The target is a DHHA1 domain-containing protein from Mesangiospermae.

Target sequence: MQKAVKVATEMADTAIADGKAFCISPIDVGLDPAAAREAVVKVMEKKGLPIMVFSKDAVTNKAVVYAGVPVNGDTSKGLEVSEWLTAALGPIKGRCGKGKGGLAQGQGTHATHMKEAMDIATEFASMKLR

Starting nanobody, numbered sequentially: QVQLQESGGGVVGPGGSLRLACAFSGRTDDIQLVAWFRQTPGEERDFVAAIDWKEDATSYGDFVEGRFTITRDNAKNTVNLQMNFLKPEDTADYYCAAIVLEDDGFVSLYWGQGTQVTVSS

The predicted pose of the binder on its target:
């Protein structure tokens, strides 16, 4: 849990240095949605930018995805968290839980396609945050 | 169910142009996003371009460098990729893909079969 927050924070710092208004980060918390949520919430608190984290279990071929969009930030204008997560879940054939308070989560069963999911997540945020 | 069919691939010289089309049939109302990817043998698929199904928002991979334009024609149920100033490194199989929110709440990605683009002197 603490290691996942550190990894996600470092990825967010890299995204900011690269001029991105959002962060996409793989993390290693297996299928634990509470640990994924903590990473998202902590990074939003510290850095104030939208973030989506992905964690997979290669044995079961499943992934957990957790997304957050700051509800009060100018950098979040045009990006809605449930739409963002829905786009990202396509490649892993996922189901999105209800978004609430700028947070949403989902789980997919085709984790071998997590790269395509992360690419779609990146490009969706890029098109919405222009 | 959504079916996708690409067309417009072919052989062209460096600096030339091609226009790819992706035609959609079946239930298209639930499409959220359409994207083009490309792949060379032995490599992972690279993102090329995406367009929102209902809005005109677009995104392009960095290598596109302003040379390609993605457009949507909802009356014809097509998405097109205009490719200009083609380079040998653009040689690849080009695939369209659609992100669909299914009736049961699952999200799926549907792929076309691909169309080959070859840029050679």
């Amino acid at each position: 849990m603490q290691k996942a927050v550190k990894v996600a924070t470092e990825m967010a710092d890299t995204a900011i240095a690269d001029g991105k208004a959002f962060c996409i980060s793989p993390i290693d918390v297996g299928l634990d949605p509470a640990a994924a949520r903590e990473a998202v919430v902590k990074v939003m608190e510290k850095k104030g930018l939208p973030i989506m984290v992905f964690s997979k279990d290669a044995v079961t071929n499943k992934a957990v995805v957790y997304a957050g969009v700051p509800v009060n930030g100018d950098t979040s204008k045009g990006l809605e968290v449930s739409e963002w997560l829905t786009a990202a879940l396509g490649p892993i054939k996922g189901r999105c839980g209800k978004g609430k308070g700028g947070l949403a989560q989902g789980q997919g069963t085709h984790a071998t396609h997590m790269k395509e999911a992360m690419d779609i997540a990146t490009e969706f945020a890029s098109m919405k945050l222009r | 169910q959504v079916q996708l069919q690409e067309s417009g691939g072919g052989v062209v010289g460096p600096g030339g142009s091609l226009r790819l089309a992706c035609a959609f049939s079946g239930r298209t109302d639930d499409i959220q996003l359409v994207a083009w990817f490309r792949q060379t043998p032995g490599e992972e698929r690279d993102f090329v371009a995406a367009i929102d199904w209902k809005e005109d928002a677009t995104s392009y991979g960095d290598f596109v460098e302003g040379r390609f334009t993605i457009t949507r024609d909802n009356a014809k149920n097509t998405v097109n990729l205009q490719m200009n100033f083609l380079k040998p490194e653009d040689t690849a199989d080009y695939y369209c893909a659609a992100i669909v929110l299914e009736d049961d709440g699952f999200v799926s990605l549907y792929w076309g079969q691909g169309t080959q683009v070859t840029v050679s002197s």

All structures and outcomes below are computed predictions, not experimental measurements.

## Variant 1: position 33

The swap L33→F replaced a CDR1 leucine that rested against the target's I120 and M127. Predicted affinity decreased. The ring kept those neighbors and added F124, but its bulk probably suited the space less well. The starting design remained the incumbent.

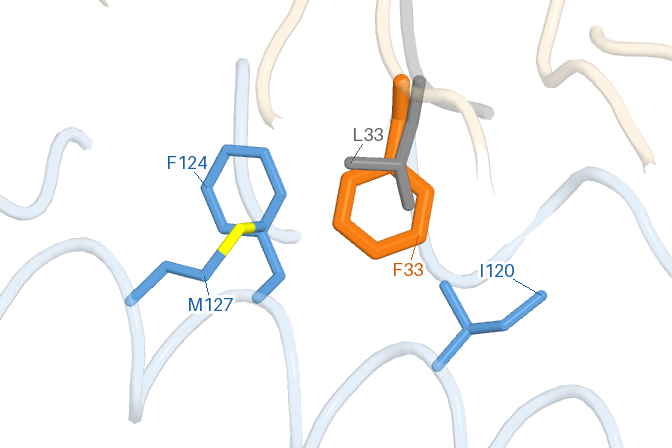
L33→F near I120, F124 and M127, with the old side chain gray, the new one orange and target residues blue. Throughout, dashed lines are the polar contacts of just the one model drawn; the discussion ignores those that don't recur across predictions.

## Variant 2: CDR2 and CDR3

Here D52→L, A57→E and L109→W came together. D52 had formed a salt bridge with the target's K128, A57 had touched M127, and L109 had lain against G90 and P91, hydrogen-bonding to G90 backbone to backbone.

Expected to be a stronger binder, this variant became the incumbent. L52 settled against F124, M127 and K128, E57 added a salt bridge to R130, and W109 reached I120 while losing the backbone bond. Better hydrophobic coverage plausibly helped, though no swap was isolated.

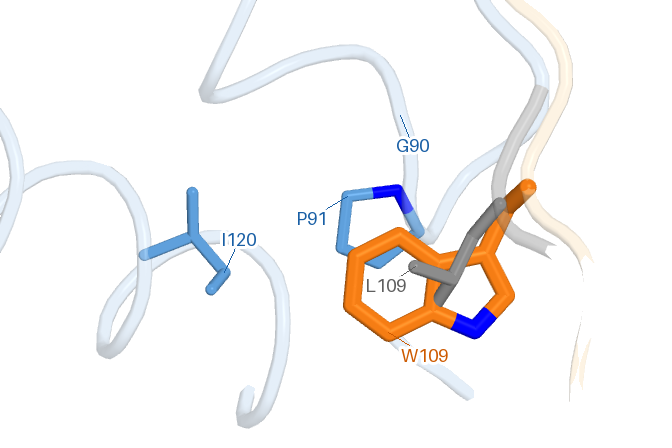
L109→W beside the target's G90, P91 and I120.

## Variant 3: position 57

E57→W removed the glutamate that touched the target's M127 and paired with R130. Predicted affinity fell sharply, so E57 stayed. The tryptophan lay against E123 and R130, and the binder's L33 and W111 lost their target contacts. A large, rigid ring here may have unsettled the wider interface.

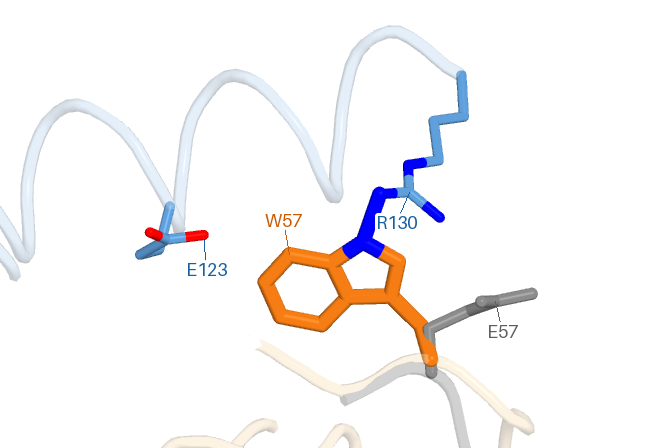
E57→W near the target's E123 and R130, with the old binder overlaid on the new pose.

## Variant 4: position 99

In CDR3, I99→L changed a residue touching the target's A87, G90 and I120. Predicted affinity increased, and L99 joined the incumbent. The leucine kept only A87, and the binder's V107 lost touch with G90, so the contacts did not explain the gain.

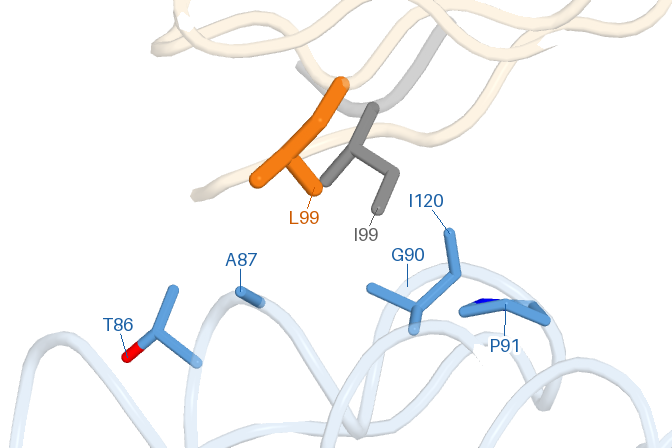
I99→L among the target's T86, A87, G90, P91 and I120.

## Variant 5: positions 52, 55 and 99

This variant combined L52→F, E55→V and L99→Q. L52 had met the target's F124, M127 and K128, E55 had paired with K128, and L99 had touched A87.

Predicted affinity was essentially unchanged, and the incumbent stood. F52 contacted E123, F124 and M127, V55 touched M127, and Q99 hydrogen-bonded to the backbone of T86 and A87. These contacts may have offset the lost salt bridge.

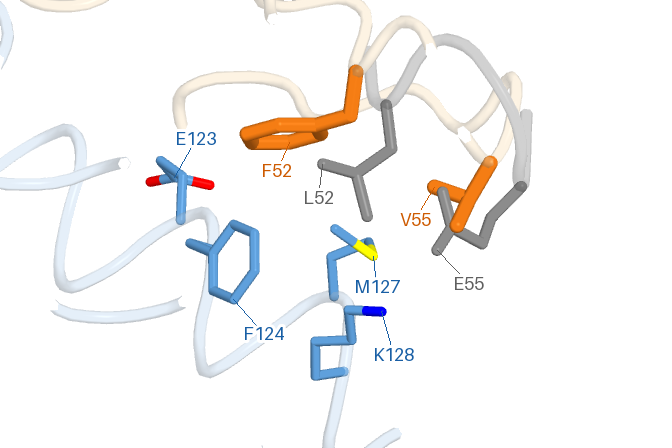
L52→F and E55→V near the target's E123, F124, M127 and K128.

## Variant 6: along CDR3

The swaps were L101→V, F106→I, V107→A and W109→M. L101 had no consistent partner, F106 had leaned on the target's R95, V107 on T86, and W109 on G90, P91 and I120.

The result was expected to bind more strongly and became the incumbent. V101 grazed T86, I106 met K93 and G94, and A107 touched T86 and L89. M109 retained P91 and I120. Backbone hydrogen bonds returned from binder positions 104, 107 and 109 to the target's R95, G94 and G90, respectively. Together, the smaller side chains probably let the backbones approach more closely.

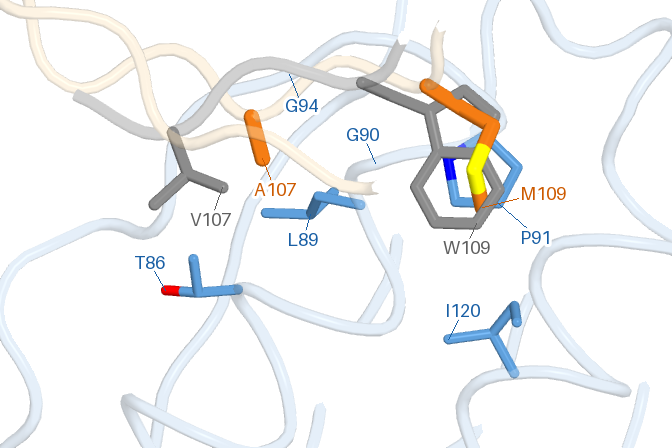
W109→M and V107→A beside the target's T86, L89, G90, P91, G94 and I120.

## Variant 7: CDR1 and CDR3

Next came A35→P, L99→R, A107→T and S108→E. A35 had grazed the target's I120, L99 had touched A87 and G90, A107 had met T86, L89 and G94, and S108 had brushed G90 and K93.

This was expected to be a much weaker binder and was dropped. P35 pressed on I120, E108 remained peripheral, and R99 and T107 added hydrogen bonds to the target's backbone. However, the binder's D104 and I106 lost their contacts. A long, charged arginine or a backbone-constraining proline could have disturbed the fit, but neither was tested alone.

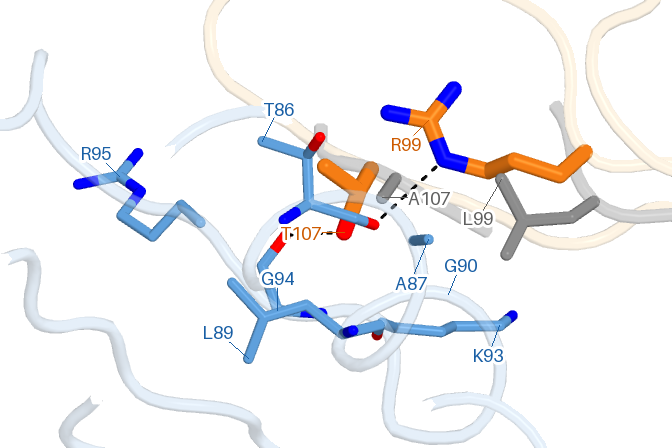
A107→T and L99→R near the target's T86, A87, L89, G90 and G94.

## Variant 8: position 109

M109→N replaced the methionine that touched the target's P91 and I120 and bonded through its backbone to G90. Predicted affinity decreased, and M109 was retained. Asparagine preserved the backbone bond but no longer reached I120, suggesting that a short, polar side chain covered this hydrophobic patch poorly.

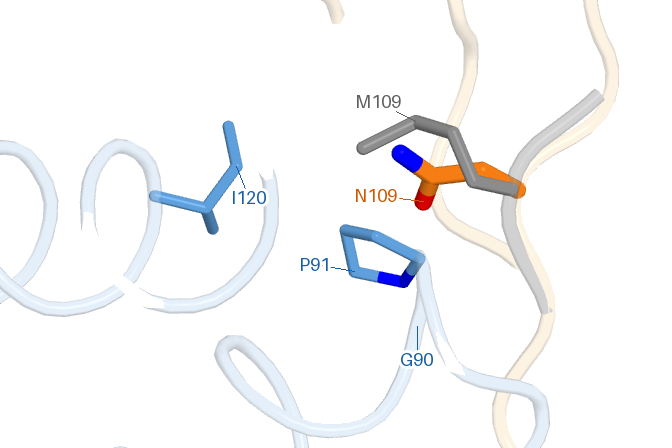
M109→N beside the target's G90, P91 and I120.

## Variant 9: positions 34, 107 and 108

V34→M accompanied A107→T and S108→D. V34 had no regular target contact, A107 had met the target's T86, L89 and G94, and S108 had skimmed G90 and K93.

Predicted affinity held steady, leaving the incumbent in place. M34 also stayed clear of the target, T107 added a hydrogen bond to the T86 backbone, and D108 formed a salt bridge with K93. Such polar contacts may only have repaid the cost of displacing water. Threonine's tolerance here made it an unlikely sole cause of variant 7's decline.

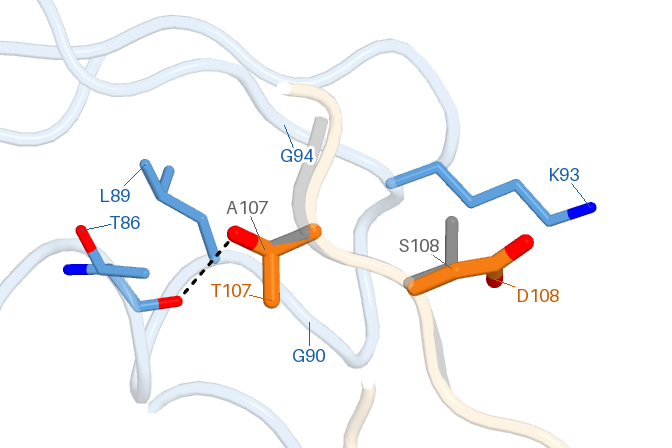
A107→T and S108→D near the target's T86, L89, G90, K93 and G94.

## Variant 10: positions 57, 59 and 108

The swaps E57→D, S59→N and S108→G were made together. E57 had paired with the target's R130, S59 had hydrogen-bonded to E123, and both had touched M127. S108 had only brushed G90 and K93.

The variant was expected to bind about as well as the incumbent, which was kept. The shorter D57 lost the salt bridge, but N59 hydrogen-bonded to both E123 and R130, perhaps compensating. G108 merely grazed G90.

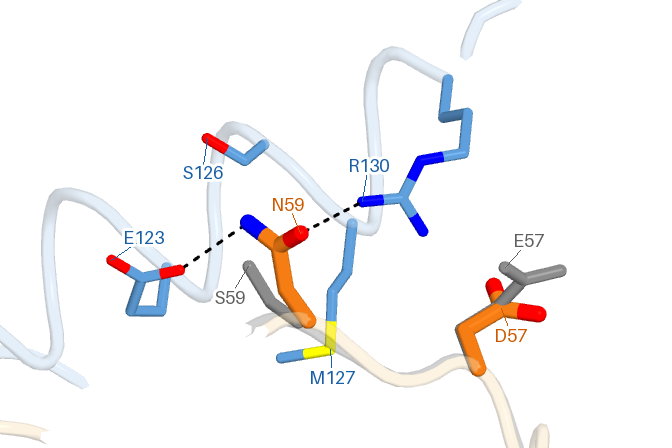
S59→N and E57→D among the target's E123, S126, M127 and R130.

## Variant 11: positions 55, 57 and 99

E55→D and E57→R altered the partners of the target's K128 and R130, while L99→V shortened the residue against A87 and G90.

Predicted affinity scarcely moved, and the swaps were not kept. D55 only brushed K128, V99 retained A87, and R57 touched M127 while hydrogen-bonding to the backbone of M127 and K128. Both salt bridges thus appeared replaceable, suggesting that variant 3 had suffered from more than lost charge.

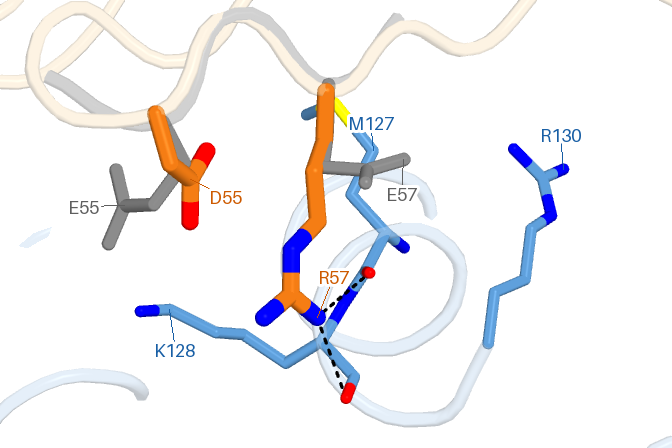
E57→R and E55→D near the target's M127, K128 and R130.

## Variant 12: position 33

L33→W enlarged the residue resting on the target's I120. Predicted affinity decreased steeply, and leucine stayed. W33 still touched I120, but the binder's F37 lost D119, L52 lost K128 and E57 lost M127. The ring probably acted as a wedge, shifting the surfaces around it.

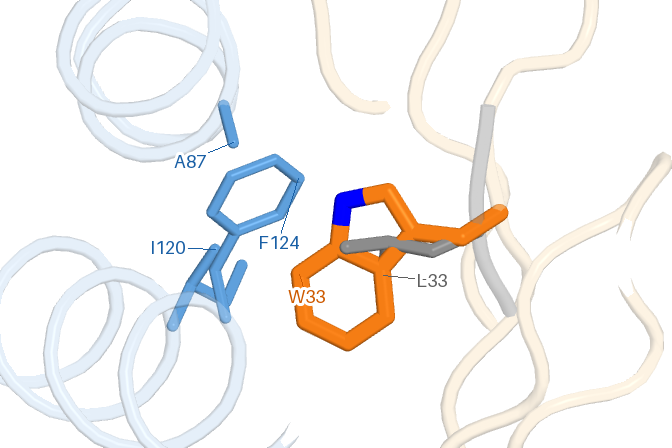
L33→W near the target's A87, I120 and F124.

## Variant 13: all three CDRs

This variant joined L33→F, S59→G and I106→Y. L33 had touched the target's I120, S59 had engaged E123 and M127, and I106 had met K93 and G94.

It was expected to be a weaker binder and was discarded. F33 reached A87 as well as I120, Y106 shifted to G94 and R95, and G59 lost the hydrogen bond to E123. Variant 1 made F33 a likely contributor, though the other swaps could have shared the cost.

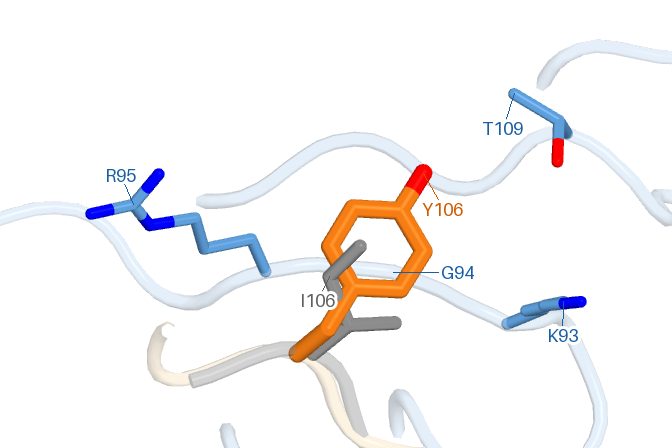
I106→Y beside the target's K93, G94 and R95.

## Variant 14: position 99

L99→V, now alone, trimmed the leucine touching the target's A87 and G90. Predicted affinity was about level, and L99 remained. Valine kept only A87, so the G90 contact seemed to matter little.

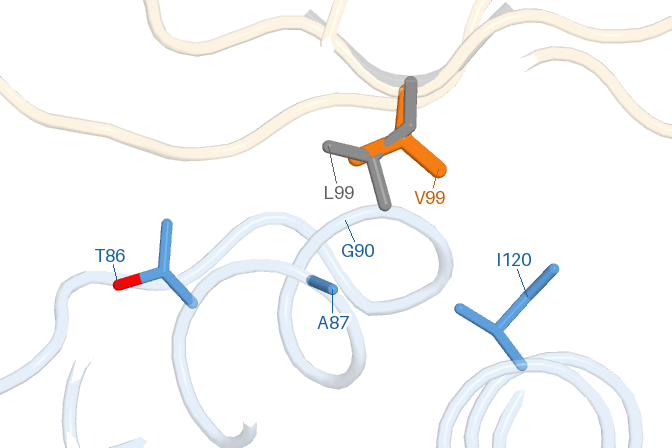
L99→V near the target's T86, A87, G90 and I120.

## Variant 15: positions 58, 59 and 101

T58→V, S59→E and V101→I were combined. T58's backbone had bonded to the target's R130, S59 had engaged E123 and M127, and V101 had grazed T86.

No real change in affinity was predicted, and the incumbent stood. V58 kept the backbone bond, and I101 sat more firmly against T86. E59 gained a salt bridge to R130 but lay near the like-charged E123, effects that may have canceled.

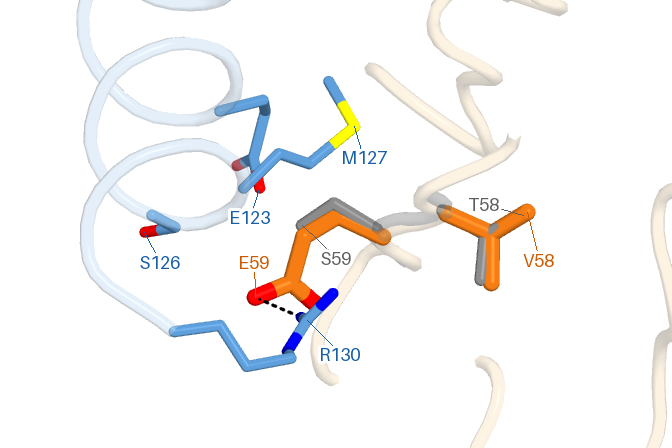
S59→E and T58→V near the target's E123, S126, M127 and R130.

## The design and its target

Variant 6 was the best overall and was expected to be a much stronger binder than the start. It carried D52→L, A57→E, I99→L, L101→V, F106→I, V107→A and L109→M.

Final sequence: QVQLQESGGGVVGPGGSLRLACAFSGRTDDIQLVAWFRQTPGEERDFVAAILWKEDETSYGDFVEGRFTITRDNAKNTVNLQMNFLKPEDTADYYCAALVVEDDGIASMYWGQGTQVTVSS

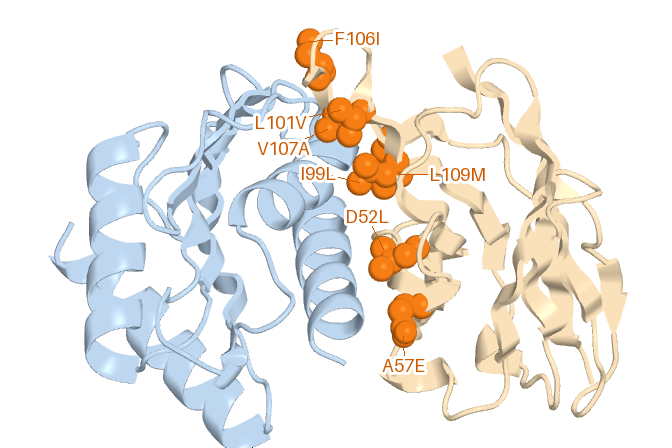
The final complex, with the target pale blue, the binder pale orange and side chains differing from the start as orange spheres.

The predictions favored moderately sized hydrophobic side chains on the binder: L33 against the target's I120, L52 against F124 and M127, leucine or valine at 99 against A87, and M109 across P91 and I120. They also favored a compact CDR3, with I106 and A107, whose backbone bonded to the target's G90, G94 and R95. The unchanged framework residues F37, E44, R45, F47 and W111 lined the target helix from K115 to E123.

Binder positions 55, 57 and 59 accepted several polar arrangements facing the target's E123, K128 and R130, and new salt bridges did not reliably raise predicted affinity. The swaps to avoid were aromatic rings at 33, tryptophan at 57, asparagine at 109, and variant 7's combination containing P35 and R99.